# Changing a nanobody against Aeropyrum APE_0207

Target, the UPF0148 protein APE_0207 from Aeropyrum: MGGEGPGSDDIVKKMAQLMMQGAVMLDKTCPADGLPLFKLKTGDVVCPVHGKVVIVASDEEARDVEVEEIIREVRYRAARNVMKGLEEDNVDTVSKWLGVLETAERILAIRRGSRQGQGSVRGEGRESK

Starting nanobody binder, numbered sequentially along the chain: QVQLVESGGGLVQAGGSLTLSCVASGRTFSSYDFGWFRQAPGKEREFVAAIDPSGIYINYADSVKGRFTISRDDAKNTVYLQMNSLKPEETAVYYCAAFRIRGLFGGNIIIVYWGQGTQVTVSS

Predicted structure:
């Protein structure tokens, strides 16, 4: 858990693959292993060993991230199930999953708006040191 | 939540040794990974060493390999950093960090809790 599983050659190969795919090496490192972090074109941050990582400072932030990732997974599965319903000419399946997809997108949009300080008291730009 | 208190910093001559301690209070010590970081004036905080809950998986920054040793004593809720052959450029505030890695759909969350830091000054 948090280990140094792959060997040195494997790590170098993974970093090279990330850079060839357009990822940008950051000047920050993974807390668990000290390897450079990479930012993907998607905005995701990855460690060559741990894959996609989200670094947070509290249990509350971790829960917020977990909820958001659950909603993103719901969005992904809803879209896939819409396509399955289309393949089967099943309008009820398409209609149900379009509804789920819309709800997931709405939740994600609300969460983005709150983080961007739409009247938020704790706006993301008011960090205290 | 976990609170971390570092100790053992101070002034040491180049080539000398120092042992830092980090006492953790709060939640279950044995479930956390721990690490040591350092920050010299005007620089970003940098990774020094990390140790997993089992004590088996240990990582060091290249600059300290062979000279520094991280260890943990779960009975005392304490993490140690043994620093040997210290160099003047290793003058910094040293921070203990506790962290956990939790799985997600297609990724991981790393939750990091920081200590207050302890000053290490290496004189030439």
């Amino acid at each position: 858990m948090g280990g140094e599983g792959p060997g040195s050659d494997d790590i170098v190969k993974k970093m090279a693959q990330l850079m060839m795919q357009g990822a940008v090496m950051l000047d920050k490192t993974c807390p668990a292993d000290g390897l450079p972090l990479f930012k993907l074109k998607t905005g995701d941050v990855v460690c060559p060993v741990h894959g996609k990582v989200v670094i947070v400072a509290s249990d509350e932030e971790a829960r917020d991230v977990e909820v958001e990732e659950i909603i993103r997974e719901v969005r992904y599965r809803a879209a896939r199930n819409v396509m399955k319903g289309l393949e089967e000419d099943n309008v009820d399946t398409v209609s149900k999953w379009l509804g789920v997809l819309e709800t997931a997108e709405r939740i994600l949009a609300i969460r983005r708006g709150s983080r961007q300080g739409q009247g938020s008291v704790r706006g993301e730009g008011r960090e205290s040191k | 939540q976990v609170q971390l208190v570092e100790s053992g910093g101070g002034l040491v001559q180049a080539g000398g040794s120092l042992t830092l301690s980090c006492v953790a209070s709060g939640r279950t010590f044995s479930s956390y990974d721990f690490g040591w970081f350092r920050q010299a004036p005007g620089k970003e905080r940098e990774f020094v060493a990390a140790i997993d809950p089992s004590g088996i998986y240990i990582n060091y920054a290249d600059s300290v390999k062979g000279r520094f040793t991280i260890s943990r004593d779960d009975a005392k809720n304490t993490v140690y950093l043994q620093m040997n052959s210290l160099k003047p450029e290793e003058t910094a505030v040293y921070y203990c960090a506790a962290f956990r890695i939790r799985g997600l759909f297609g990724g991981n969350i790393i939750i990091v809790y920081w200590g207050q830091g302890t000053q290490v000054t290496v004189s030439s």

Every structure and binding effect described here is computed rather than measured.

1. Problem: Is the Y57I, F105Y, I110V, V112F variant predicted to outperform the starting binder? Solution: No, it is predicted to underperform. In the binder's CDR3, V110 keeps its backbone hydrogen bonds to the target strand but trades contact with target P31 for I55, while Y105 loses target I70. F112 preserves the old contacts, and binder position 57 hardly participates. Poorer hydrophobic packing may be responsible. The starting binder remains the template, meaning the best design so far.

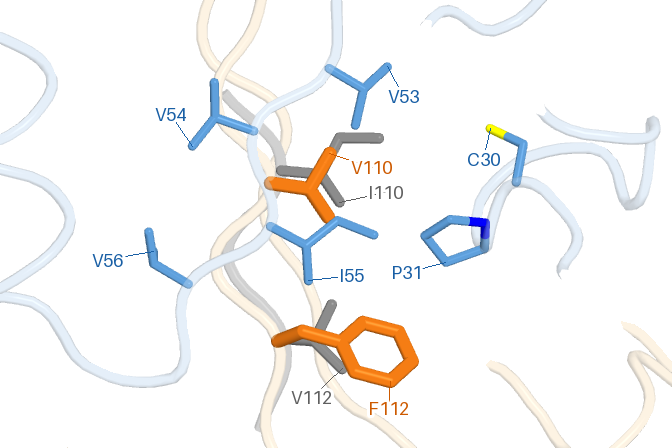
I110V and V112F near target P31 and V53 to V56, with old side chains gray, new ones orange and target residues blue. Here and below, any dashes link polar atoms that lie close in one sampled model; the text goes by what most predictions agree on, which may be fewer bonds.

2. Problem: Predict the consequence of P53K, Y57T, I109L and I111L for target engagement. Solution: Probably weaker engagement. Neither new CDR2 residue holds the target. In CDR3, L109 adds contacts with target V54 and V56, but L111 gives up target S58 and A62, keeping only V56. That loss may outweigh the gain, though no change is isolated. The template stays.

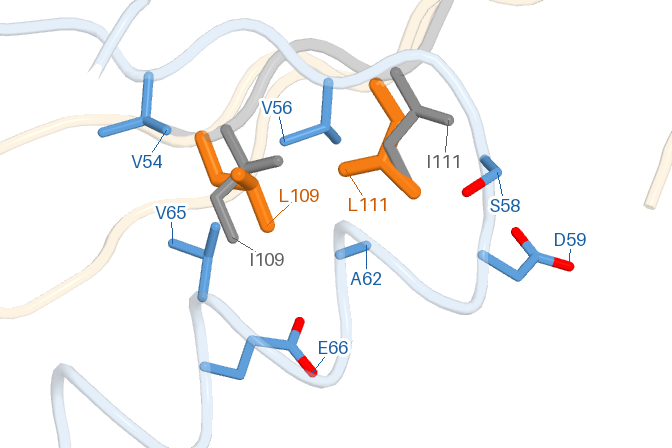
I109L and I111L near target V54, V56, S58 and A62.

3. Problem: Would I111L alone be expected to outcompete the template for the target? Solution: No, plausibly it would lose. The leucine leaves target S58 and reaches V65 and E66 on the helix. Binder I109 loses target V65, and binder N108 loses hydrogen bonds to target H50 and V54. Moving the side-chain branch seems to disturb these neighbors, so the template stays.

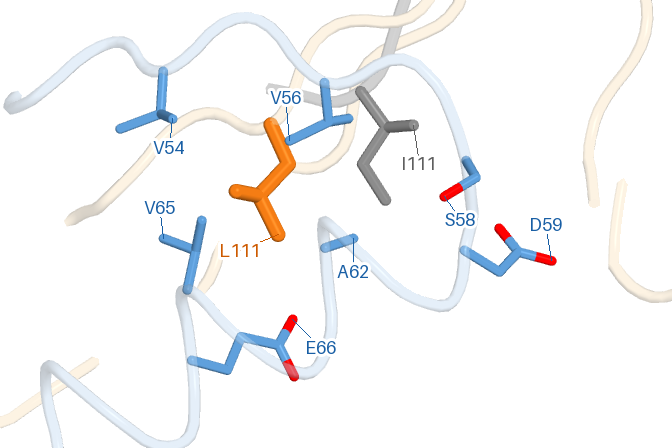
I111L near target V56, S58, A62, V65 and E66.

4. Problem: In which direction do G106R, I109L and I111L push predicted binding? Solution: Upward. Arginine replaces a glycine that only grazes the target and forms a salt bridge with target E73. L109 spans the target's strand and helix, while L111 lies along target V56, A57 and S58. The same leucine pair appears in design 2, so its value apparently depends on context. All three changes enter the template.

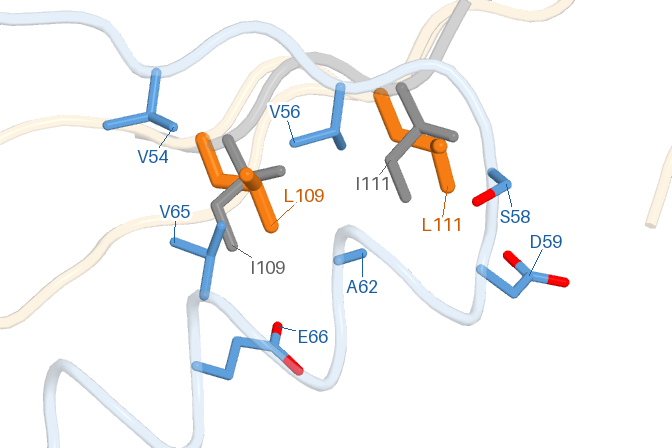
I109L and I111L near target V54, V56, S58, A62 and V65.

5. Problem: Could you advise whether D33Y, F99S, N108A and V112R weaken or strengthen the modelled grip? Solution: They weaken it greatly, and no reliable bound arrangement emerges. In the template, binder F99 rests on target A32, N108 hydrogen-bonds to the backbone of target H50, and V112 covers target P31. Stripping two side chains and putting charge on a nonpolar patch could each be costly. The template stays.

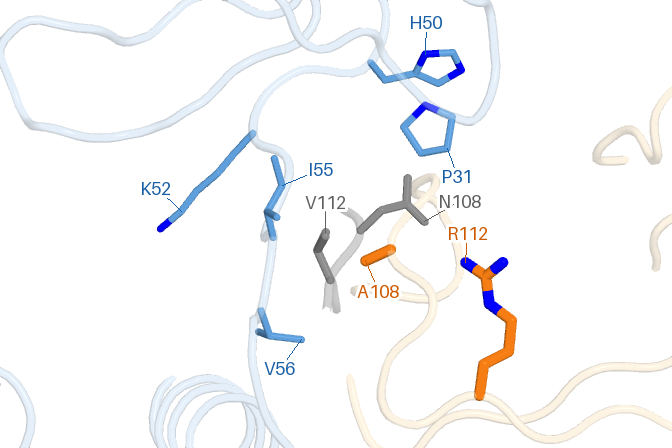
N108A and V112R with target P31, H50, K52 and V56.

6. Problem: Is the D33N, R106G, N108P variant predicted to be the better binder? Solution: No, it is predicted to be far worse. G106 cannot make the salt bridge to target E73. P108 loses hydrogen bonds to target H50 and K52, consistent with proline lacking both a polar side chain and a backbone NH. Binder N33 makes no lasting contact. Weakened strand pairing is a plausible cause, and the template stays.

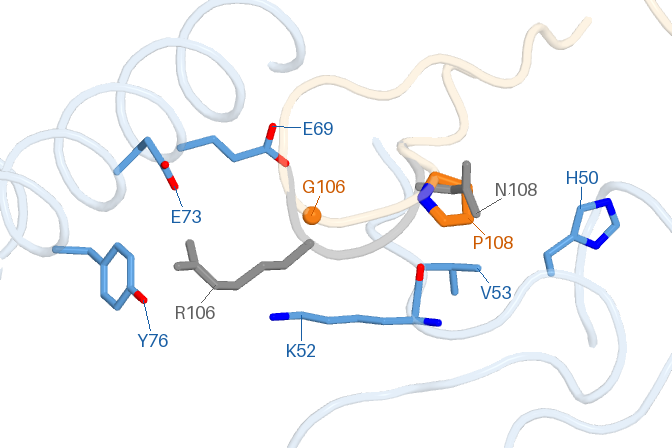
N108P and R106G near target H50, K52 and E73.

7. Problem: Does the A50S, L104G, I110H variant outperform the template in predicted binding? Solution: No, it falls far short, with no dependable placement on the target. Glycine removes the side chain lying against target V65 and E69. Histidine puts a polar ring where isoleucine meets target P31 and V53. Either seems more disruptive than changing binder A50, which only brushes target A32. The template stays.

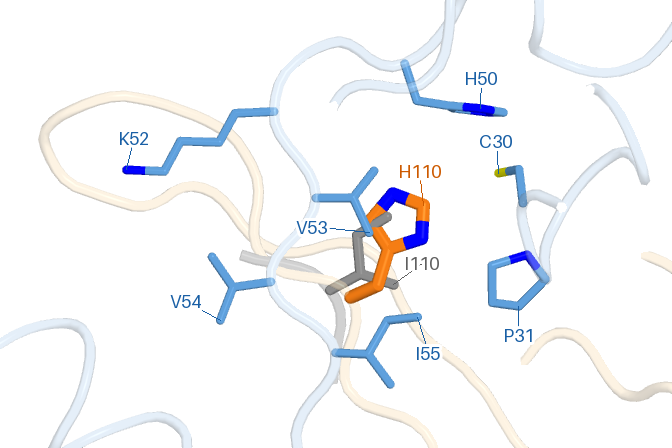
I110H with target P31, V53, V54 and I55.

8. Problem: Predict how S31D, G103K, G107Y and V112I affect target engagement. Solution: Probably stronger engagement. Where glycine scarcely reaches the target, Y107 lies against target K52, V54 and V65 and hydrogen-bonds to E69. I112 keeps valine's contact with target P31 and backbone pairing with V56, while adding nonpolar bulk. Binder D31 and K103 make no stable contact, and R106 loses target E73. Credit cannot be divided, and all four changes enter the template.

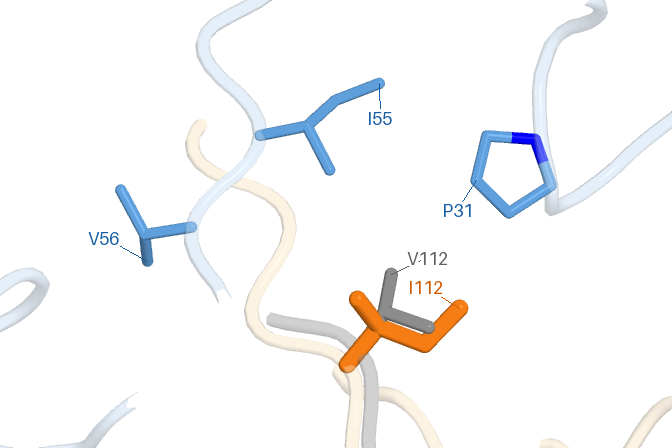
V112I near target P31, I55 and V56.

9. Problem: Would the Y57R, N59M, Y107V variant be expected to outcompete the template? Solution: Plausibly not; they look evenly matched. V107 still touches target K52, V54 and E69 but cannot hydrogen-bond through its side chain. In CDR2, M59 loses the hydrogen bond to target A32, and R57 stays clear. Binder R106 switches its salt bridge from target E69 to E73. The lost bonds appear dispensable or compensated, and the template stays.

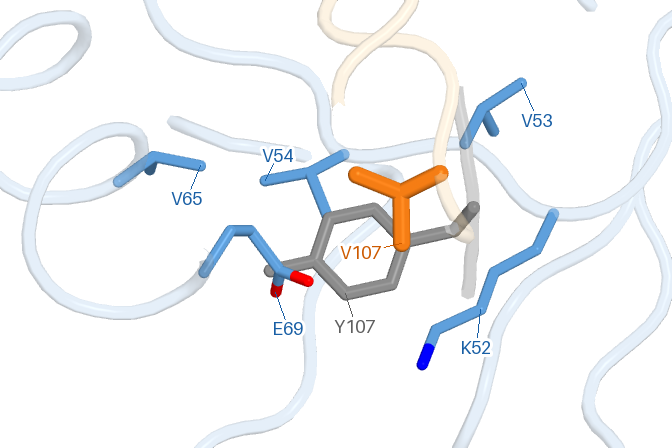
Y107V near target K52, V54, V65 and E69.

10. Problem: In which direction does N108M push predicted binding? Solution: Downward. Methionine keeps the backbone pairing with target K52 and V54 and nestles against H50 and V53, but it loses asparagine's hydrogen bond to the H50 backbone. This single change suggests that a polar partner suits the site better than added nonpolar surface. The template stays.

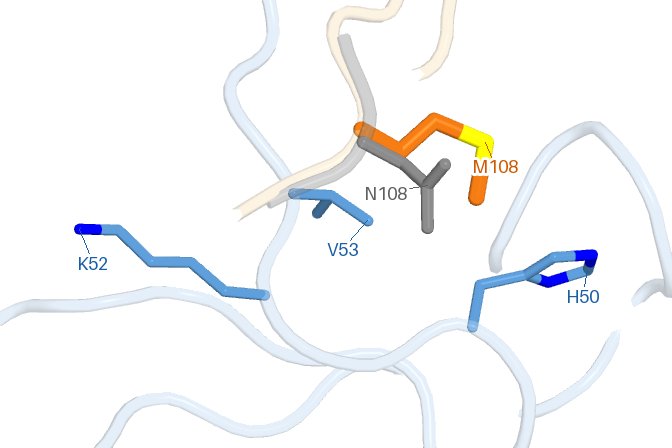
N108M near target H50, K52 and V53.

11. Problem: Could you advise whether A50Y, I58H, I110M and I112Q loosen or tighten the predicted grip? Solution: They loosen it greatly. Binder Y50 and M110 both spread onto target A32 and H50, and M110 leaves target V53. Polar Q112 loses the backbone pairing with target V56 and only skims P31, while binder H58 makes no lasting contact. Crowding and a frayed strand end may outweigh the added contacts. The template stays.

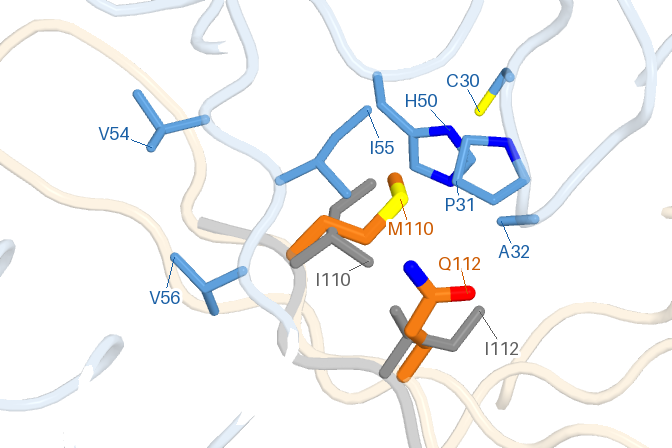
I110M and I112Q near target P31, A32, H50, I55 and V56.

12. Problem: Is the R106S variant predicted to be the better binder? Solution: No, it is predicted to be comparable. The template's arginine pairs with target E69 but also sits near the like charge of target R72. Serine gives up both attraction and repulsion and hydrogen-bonds to E69 instead. These effects may cancel, so a positive charge seems optional here. The template stays.

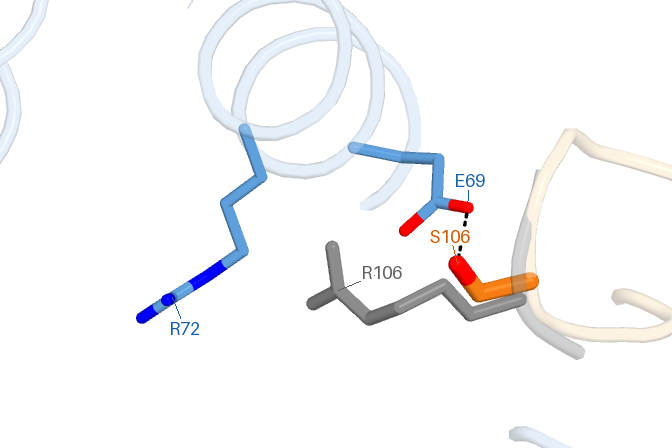
R106S near target E69 and R72.

13. Problem: Is the I51L, L109I, I110L, L111Y variant expected to outperform the template? Solution: No, it is expected to underperform badly. The binder shifts on the target. Y111 takes over helix contacts formerly made by L109, leaving I109 with only target V54. L110 pairs with target K52 and V54 instead of V54 and V56, and framework residue F47 loses the target's P31 loop. Binder L51 stays out of contact. CDR3 seems to slip out of register, and the template stays.

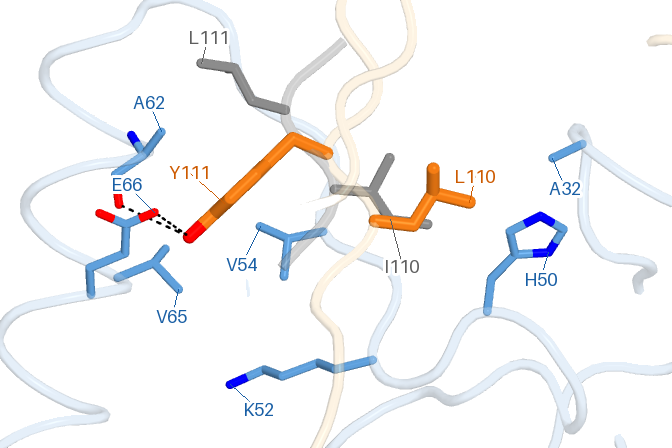
L111Y and I110L near target H50, K52, V54, A62 and E66.

14. Problem: Predict the consequence of F99I for target engagement. Solution: Probably stronger engagement. At the base of CDR3, phenylalanine touches target P31 and A32, whereas isoleucine touches only P31. Binder I101 gains target H50, and R106 settles against target E69, although N59 loses its hydrogen bond to target A32. The smaller side chain may let the loop seat better. F99I enters the template.

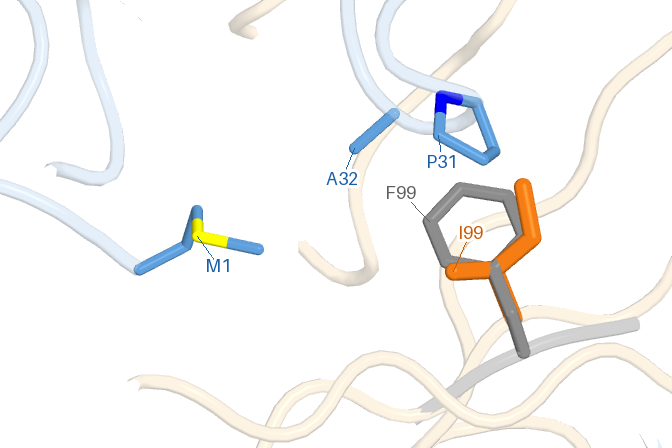
F99I near target P31 and A32.

15. Problem: Would the Y107G variant be expected to outcompete the template? Solution: Plausibly not; they look evenly matched. Tyrosine here hydrogen-bonds to target D44 and also touches K52, V54 and E69, while glycine merely grazes K52. The contacts do not explain why this loss costs so little, but it cautions against crediting tyrosine for design 8. The template stays.

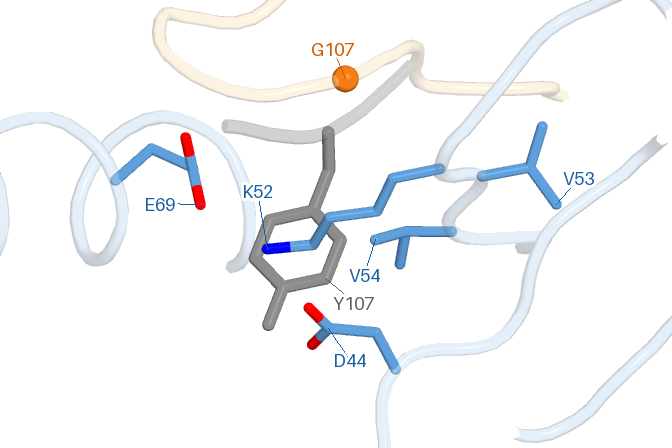
Y107G near target D44, K52, V54 and E69.

16. Problem: In which direction do I99P, N108S, L109F and L111D push predicted binding? Solution: Sharply downward, with no trustworthy complex. Proline may distort the base of CDR3, and serine may be too short to reach target H50. Phenylalanine could crowd the space between target V54 and V65, while aspartate brings charge to target V56 and A62. Blame cannot be assigned singly, and the template stays.

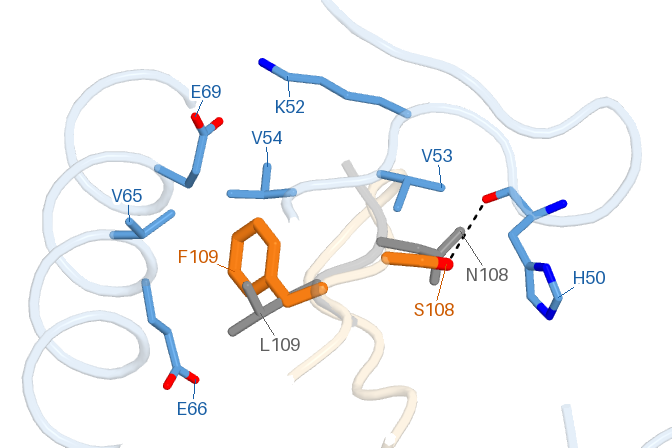
L109F and N108S with target H50, K52, V54, V65 and E66.

Design 14 is the best overall and is predicted to bind far better than the start. It carries S31D, F99I, G103K, G106R, G107Y, I109L, I111L and V112I.

Final sequence: QVQLVESGGGLVQAGGSLTLSCVASGRTFSDYDFGWFRQAPGKEREFVAAIDPSGIYINYADSVKGRFTISRDDAKNTVYLQMNSLKPEETAVYYCAAIRIRKLFRYNLILIYWGQGTQVTVSS

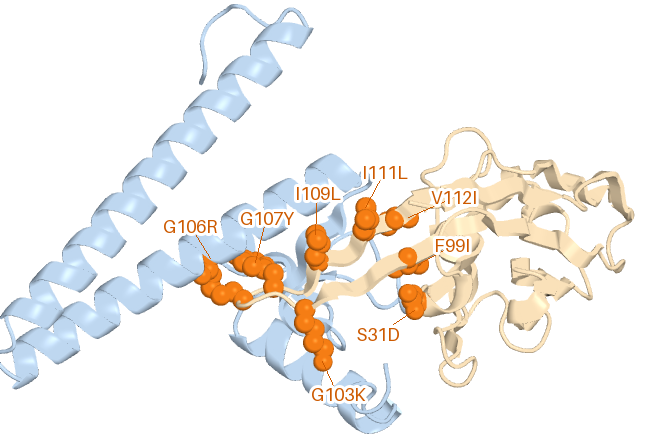
The final complex, with the target pale blue, the binder pale orange and side chains that differ from the start as orange spheres.

The predictions favor a CDR3 whose residues 108, 110 and 112 pair backbone to backbone with target K52, V54 and V56. Asparagine is preferred at binder 108, where it bonds to target H50. On one face of this strand, isoleucines at 110 and 112 join I99 and framework F37 and F47 around target P31. On the other, leucines at 109 and 111 cover target V54, V56 and the adjoining helix, although L111 alone is unfavorable. Binder R102, L104 and F105 meet that helix from E66 to E73, and Y113 hydrogen-bonds to target D59.

Binder positions 106 and 107 appear tolerant, accepting serine and glycine respectively. The predictions argue against methionine at 108 and, less certainly because the changes come in groups, against proline in the paired strand and polar, charged or aromatic replacements at 109 to 112.